Engineer: Which surface of the target does the binder cover?

Analyst: Mainly a long helix near the C-terminus of an excisionase-family DNA binding domain protein from Sphaerobacter, plus a shorter helix and its adjoining loop. All structures and binding effects here are computed predictions, not measurements.

Engineer: The target sequence is MQSATLKPSKPVMAADDERASLEDIDRLLESRWTDRPALIGDDGTRIALPPSLFRVLREAVHALAEGAAVTIVPIDKELTTQQAANILNVSRPYLIRLLERGEIPYHTVGRHRRIRFGDVLAYRQKRYERRKEAIRRMIEASEESGDYT

The starting binder, our first template, is ESFRALLAAAASGGSPREARREARRAGRRWLRREDPDDDDDDEEEELIRALLSFAIRSGLFSLRGPPSPEARAAFEALQLFLEPYRFQ

Predicted structure:
Amino acid sequence: MQSATLKPSKPVMAADDERASLEDIDRLLESRWTDRPALIGDDGTRIALPPSLFRVLREAVHALAEGAAVTIVPIDKELTTQQAANILNVSRPYLIRLLERGEIPYHTVGRHRRIRFGDVLAYRQKRYERRKEAIRRMIEASEESGDYT
Amino acid sequence: ESFRALLAAAASGGSPREARREARRAGRRWLRREDPDDDDDDEEEELIRALLSFAIRSGLFSLRGPPSPEARAAFEALQLFLEPYRFQ
Repeated sequence: MQSATLKPSKPVMAADDERASLEDIDRLLESRWTDRPALIGDDGTRIALPPSLFRVLREAVHALAEGAAVTIVPIDKELTTQQAANILNVSRPYLIRLLERGEIPYHTVGRHRRIRFGDVLAYRQKRYERRKEAIRRMIEASEESGDYT
Repeated sequence: ESFRALLAAAASGGSPREARREARRAGRRWLRREDPDDDDDDEEEELIRALLSFAIRSGLFSLRGPPSPEARAAFEALQLFLEPYRFQ
């Protein structure tokens, strides 16, 4: 019972003979839709895909068609500090500094820090936006001082 | 290690004007490219190198005066990209 509370997704990779079909589906999912796509059951039952599922499907099919392995990780999955550092592509000491500065929420289980996967992703997005703004500001400063021809 | 390679490349680069131009070009490429796929290390490394080169060369010119607003902005951007490497 306890070992099944969060069932980890096993990575999925397309077989070589699935690539053509995945590429066709990838193209279909990227096309313009008037209605949401739907699943068709054996008895003809039609169920439209919810927008959240459609988005996940599009991303997964695209990754599989490109030959990537895909896994699904719940936002609530709890990570160790090393796992979080790996996702952010930073050292573990730097991640711990981020936690101590309050930049990423965490909690403790016994003596170990745990970080929710969704909070790691939120920090990654925030870092990306900060970097974008800094680059944009540099470019604007250059245009202010006169263009170079 | 990687930082030392970046420093060596920045020290051997061209004029301050050329470094500025490369920083702008790399910055525009980095901004335009994405997909929020943060895994393109090659473009990020190229941007870091260009920012570092511009910051160093502008700093050498500004030893007798304040740095230009563009050089200051480039240095601030560089700090955001290099922060994770300071604790390795």

The first trial makes E1M and D35G in the binder's loops. E1 has no lasting contact, and D35 grazes the target's Y128. Does it bind more or less avidly?

Analyst: More avidly, the predictions suggest, so this becomes the template. Neither position gains contact, but binder P36 now rests on target R124 and Q125. Glycine's flexibility may let the loop settle, though the substitutions are not tested separately.

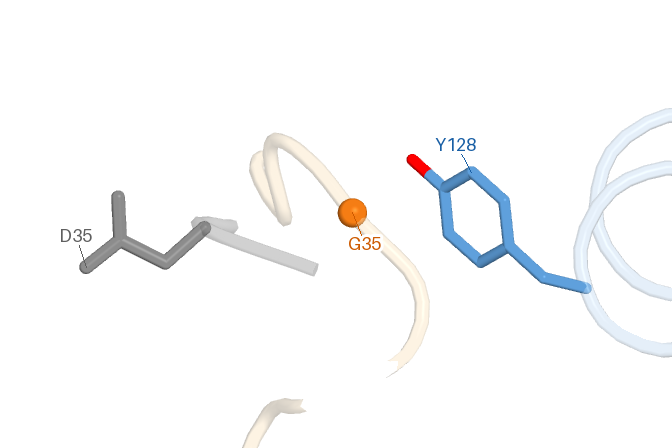
D35G beside target Y128, with the old binder laid onto the new pose, the old side chain gray, the new orange and target residues blue. Only one of the repeated predictions is pictured each time, with dashes for its possible hydrogen bonds; the discussion ignores those that don't recur across predictions.

Engineer: Next come A74S and E83K in helix 4. A74 touches target M138, while E83 lies against Y94 and pairs with R101. How would binding shift?

Analyst: It would probably not shift, and the template stays. Both packing contacts survive. Lysine loses the salt bridge to R101, which therefore seems dispensable here.

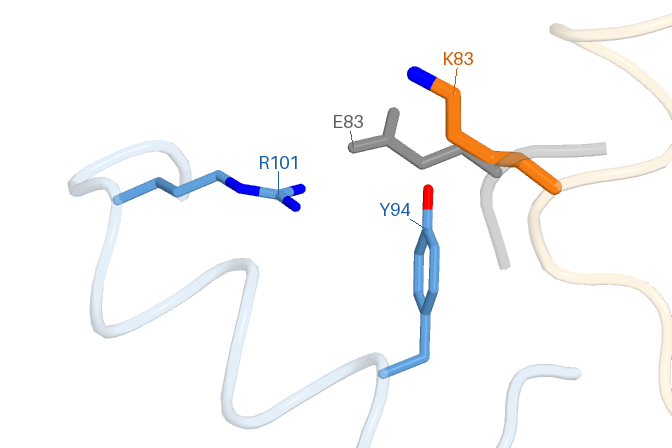
E83K with target Y94 and R101.

Engineer: Take R20A, G27L and P36D. R20 bonds to target S145 and D147, G27 skims I135, M138 and I139, and P36 sits on R124, Q125 and Y128. Tighter or looser?

Analyst: Far looser in prediction, with no reliable bound structure. Leucine may crowd the target helix, or aspartate may unsettle the loop, but no single cause is isolated.

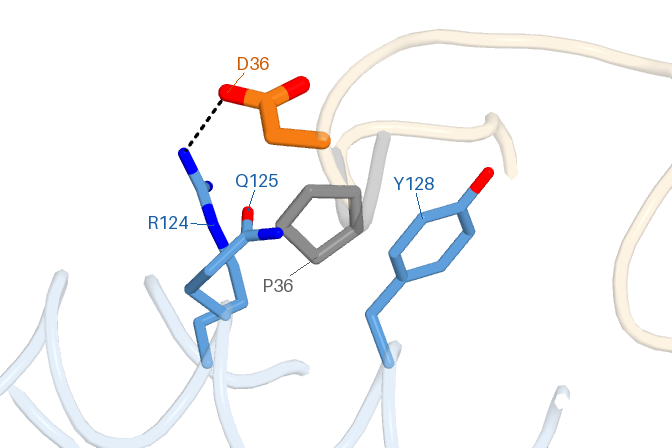
P36D with target R124, Q125 and Y128.

Engineer: What about P16L and E44Q? P16 makes no regular contact, and E44, in helix 3, forms a salt bridge with target R131. Do they hurt binding?

Analyst: No, they are predicted to help, and both are kept. L16 stays off the target and Q44 only brushes R131, so the contacts do not explain the gain. Leucine might suit the start of helix 2 better.

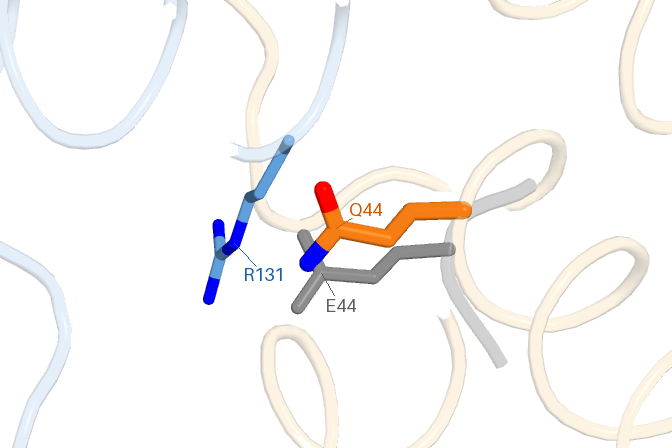
E44Q with target R131.

Engineer: Now D39V, F81Y and E83Q. D39 grazes target N89, F81 presses on R131 and I135, and E83 engages Y94 and R101. Is binding less or more avid?

Analyst: Less avid, as modelled. Y81 loses I135, Q83 loses its polar bonds, and binder F87 leaves S91, Y94 and R97. New contacts elsewhere with M138 and R137 apparently cannot compensate for helix 4's looser seating.

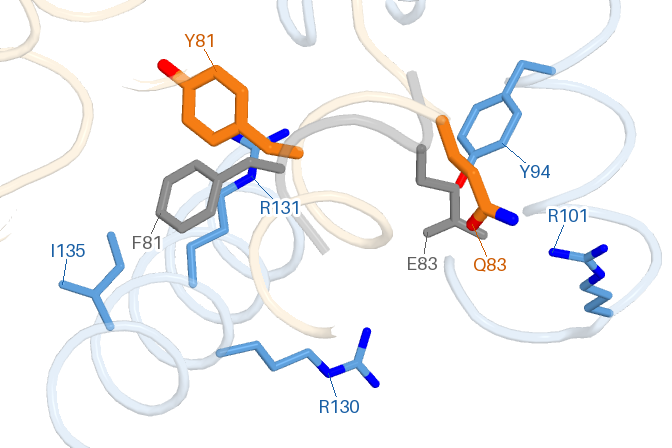
E83Q and F81Y with target Y94, R101, R130, R131 and I135.

Engineer: Consider R28M, L31Y, L80E and E83N. R28 meets target I139 and E143, L31 covers K132, I135 and R136, L80 lies on R130 and R131, and E83 holds Y94 and R101. Would these disrupt binding?

Analyst: Yes, the predicted disruption is severe, leaving no trustworthy placement. Removing two salt bridges while putting a charge at a packing position may be too much at once.

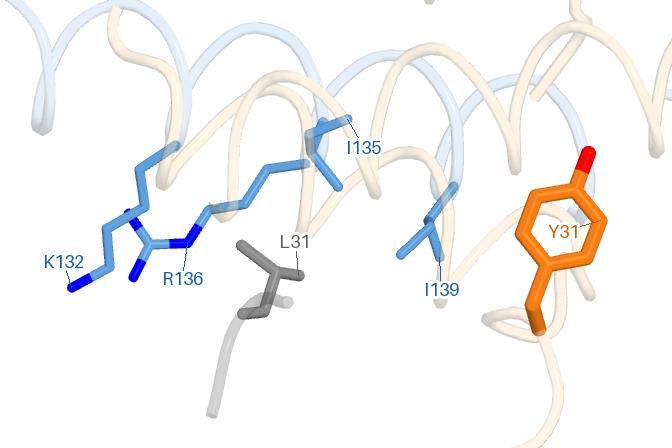
L31Y, laid onto the earlier pose, with target K132, I135, R136 and I139.

Engineer: Then R24Q and R33L. R24 touches and hydrogen-bonds to target S142, and loop residue R33 leans on Y128, with a backbone bond to it. More or less avid?

Analyst: Apparently neither; predicted binding is unchanged, so the template stands. Glutamine preserves the S142 bond, and leucine keeps the backbone bond despite losing the packing. Neither site seems to need a charge.

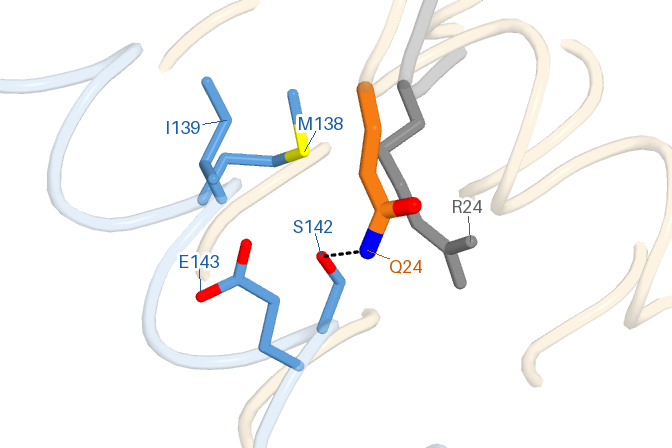
R24Q with target M138, I139, S142 and E143.

Engineer: How would binding shift with G27A, D41E, R49V and L63G? G27 skims target I135 and I139, and the others have no persistent contact.

Analyst: It would probably strengthen, and all four enter the template. A27 nestles against M138 and I139, E41 just reaches N89, and binder L31 releases R136. Alanine plausibly fills a small hydrophobic gap and steadies helix 2, though the credit may be shared.

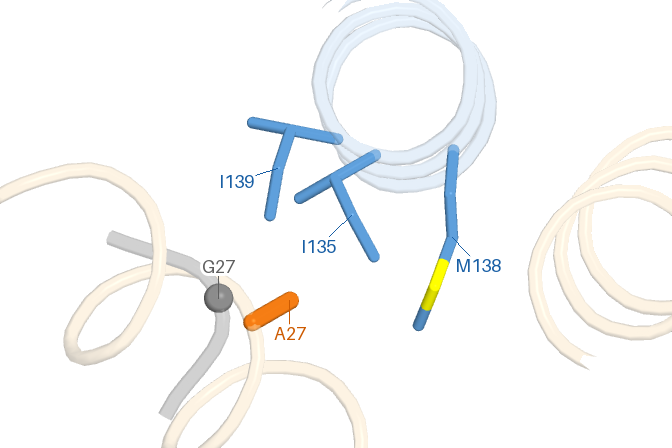
G27A with target I135, M138 and I139.

Engineer: Next are A23R and L80F. A23 grazes target M138, and L80 rests on R130 and R131. Tighter or looser?

Analyst: Looser, by prediction. R23 reaches M138, S142 and D147, and F80 adds A134, yet binder A27 loses M138 and E70 loses its packing on S142. The larger side chains may prop the helices apart.

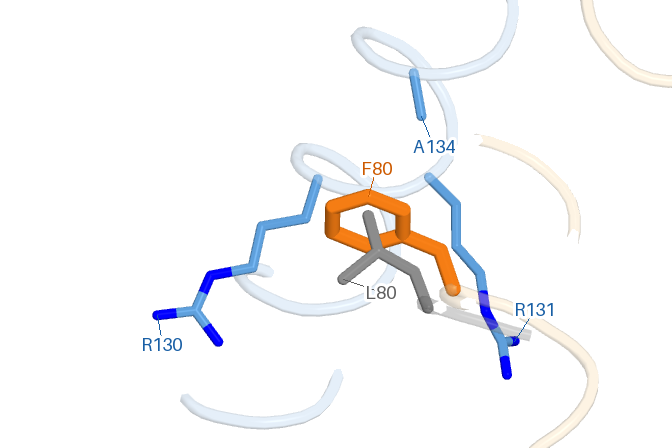
L80F with target R130, R131 and A134.

Engineer: In the loop, R33's backbone bonds to target Y128, and D37 pairs with R124. Do R33S and D37E hurt?

Analyst: No, modelled binding is essentially unchanged, and neither is adopted. S33 adds bonds to Y128 and K132, while E37 gives up the salt bridge. These effects may cancel.

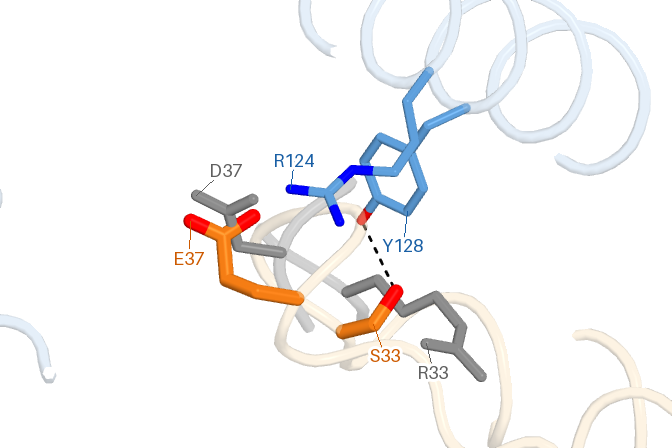
R33S and D37E with target R124 and Y128.

Engineer: Take W30F, P36H and F87L. W30 spans target Y128, R131, K132 and I135, P36 sits on R124, Q125 and Y128, and F87 meets S91, Y94 and R97. Less or more avid?

Analyst: Much less avid, the prediction says, with no dependable complex. Each substitution changes a ring that lies against the target, so lost shape matching is plausible, but the blame cannot be divided.

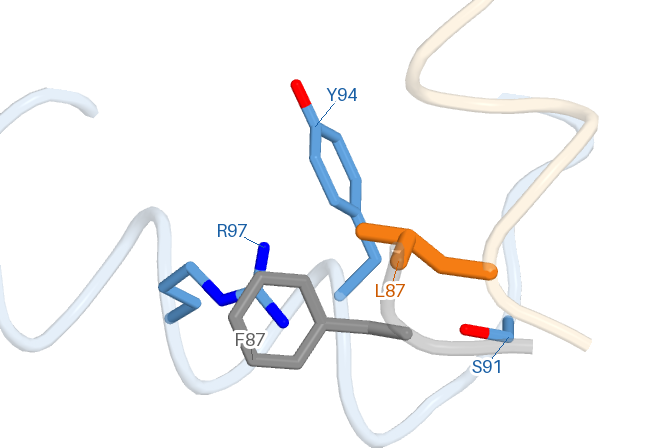
F87L with target S91, Y94 and R97.

Engineer: Would R28I, W30Y, P36W and P84L disrupt binding? R28 holds target I139 and E143, W30 and P36 flank Y128, and P84 touches V90 and Y94.

Analyst: Yes, badly, as computed, and no convincing arrangement emerges. Tyrosine may cover too little of tryptophan's patch, and bulky residues may not fit the proline sites.

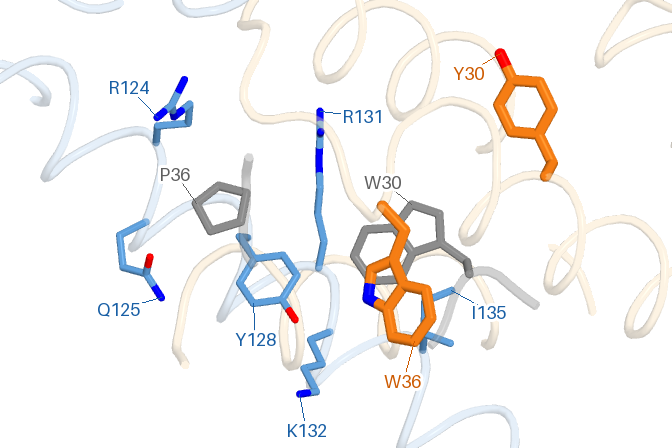
P36W and W30Y, laid onto the earlier pose, with target R124, Q125, Y128, R131, K132 and I135.

Engineer: Now W30Q, E70L and F81M. W30 and F81 both contact target R131 and I135, while E70 touches A141 and bonds to S142. More or less avid?

Analyst: Far less avid, according to the predictions. Q30 retains only I135, M81 only R131, and L70 loses the hydrogen bond. Contacts with M138 and R101 also drop away elsewhere. Losing both aromatic rings probably hollows out the interface.

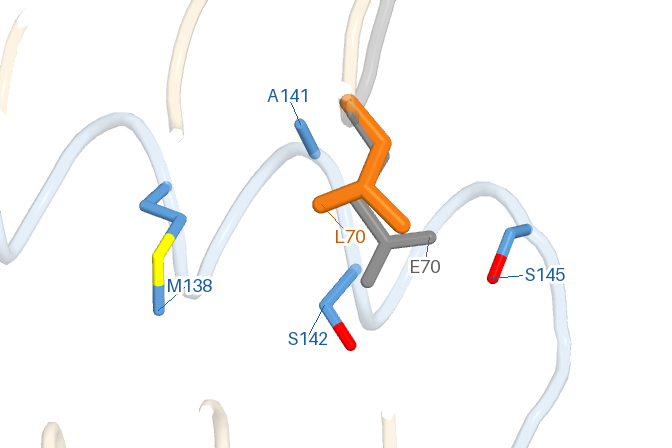
E70L with target M138, A141, S142 and S145.

Engineer: How would binding shift with L31Q, L60V and R86L? L31 touches target I135, and the other two have no regular contact.

Analyst: It would probably strengthen, making this the template. Q31 hydrogen-bonds to K132's backbone and lies along K132, I135 and I139, while binder R33 gains a backbone bond to K132. Glutamine may suit this edge by combining packing with a polar tip, although V60 and L86, still off the target, could contribute.

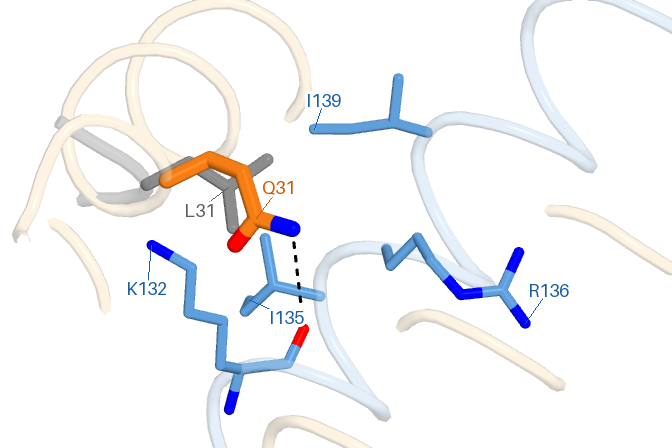
L31Q with target K132, I135, R136 and I139.

Engineer: Consider R28W, R33Y, A74L and E83V. R28 holds target I139 and E143, R33 has backbone bonds to Y128 and K132, A74 touches M138, and E83 engages Y94 and R101. Tighter or looser?

Analyst: Looser is the prediction. Both salt bridges go, and binder A27 slips off I135 and M138. Extra bulk at 28 or 74 may push the target helix away.

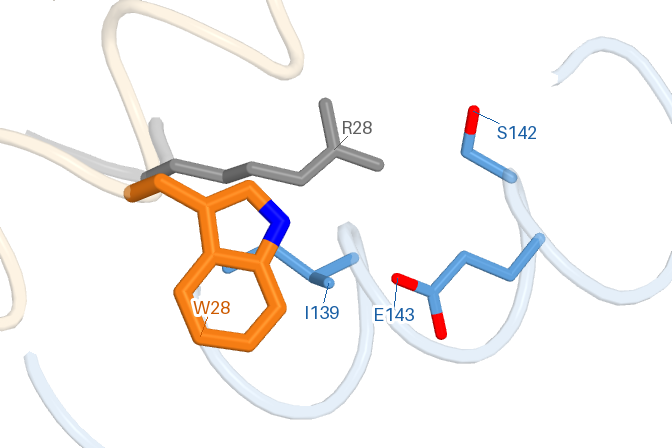
R28W with target I139, S142 and E143.

Engineer: Do P36T and F81I hurt? P36 sits on target R124, Q125 and Y128, and F81 on R131 and I135.

Analyst: Yes, they are expected to hurt binding. T36 hydrogen-bonds to Q125 but leaves the other two, and I81 loses I135, as tyrosine and methionine do. Both original rings probably fit their surfaces more fully.

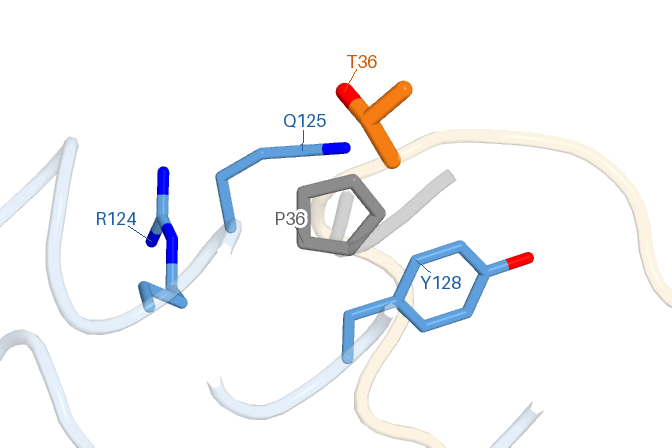
P36T with target R124, Q125 and Y128.

Engineer: Next, R20Y and E70Y. R20 pairs with target D147, and E70 touches A141 and bonds to S142. Less or more avid?

Analyst: About equally avid, as modelled, so the template remains. Both tyrosines meet the target's Y148, and Y70 adds M138. That packing may merely offset the lost polar bonds.

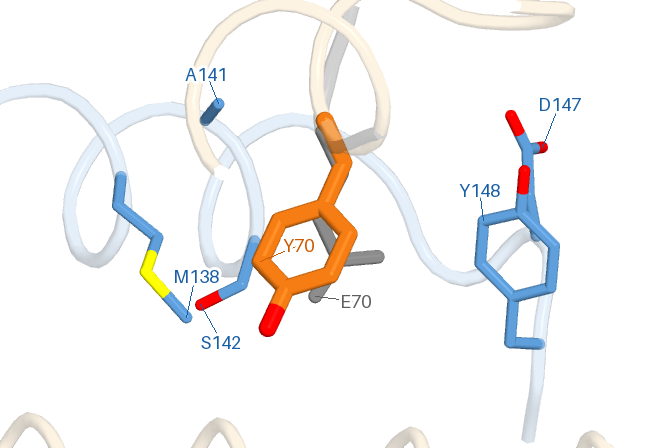
E70Y with target M138, A141, S142, D147 and Y148.

Engineer: Would Q31Y and F87E disrupt binding? Q31 bonds to target K132 and touches I135 and I139, while F87 meets S91, Y94 and R97.

Analyst: No, predicted binding looks undisturbed, and neither is kept. Y31 trades a hydrogen bond for contact with R136. E87 loses S91 but keeps its packing and pairs with R97. Tyrosine at 31 thus seems unlikely to explain the earlier collapse by itself.

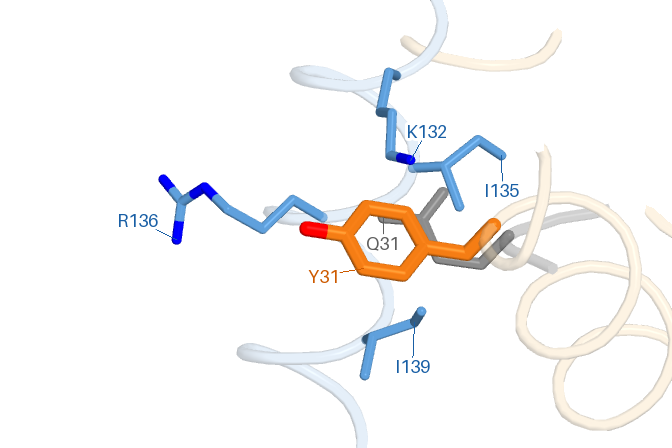
Q31Y with target K132, I135, R136 and I139.

Engineer: Which design is best overall?

Analyst: The template completed by L31Q, L60V and R86L, predicted to bind far better than the start. Its sequence is MSFRALLAAAASGGSLREARREARRAARRWQRREGPDDDDEDEQEELIVALLSFAIRSGVFSGRGPPSPEARAAFEALQLFLEPYLFQ

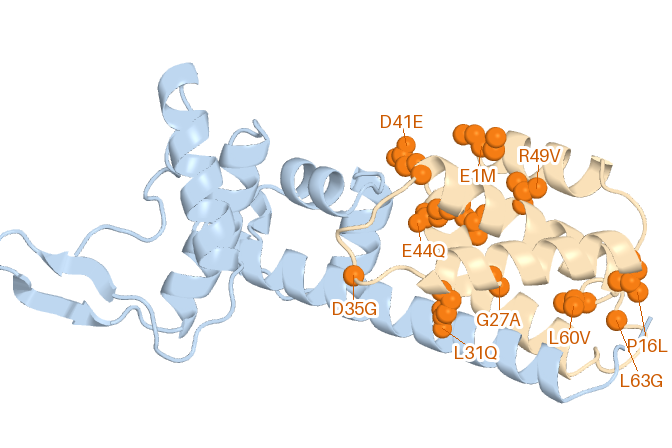
The final complex, target pale blue and binder pale orange, with side chains that differ from the start as orange spheres.

Engineer: What does this target want from a binder?

Analyst: The predictions favor close packing on its hydrophobic I135, M138 and I139. On the binder, that means a small A27, with W30, L47 and F81 against I135, and L51, A73 and A74 against M138. P36 suits the patch at target Y128, L80 lies along R130 and R131, and P84 meets Y94.

At the edges, they favor Q31 bonding to target K132 and R28 pairing with E143, while binder positions 24, 33 and 87 tolerate different chemistry. They disfavor replacing W30, P36 or F81, or adding bulk near M138, though that evidence comes from combined substitutions. Extra contacts and salt bridges appear less valuable than keeping the central packing intact.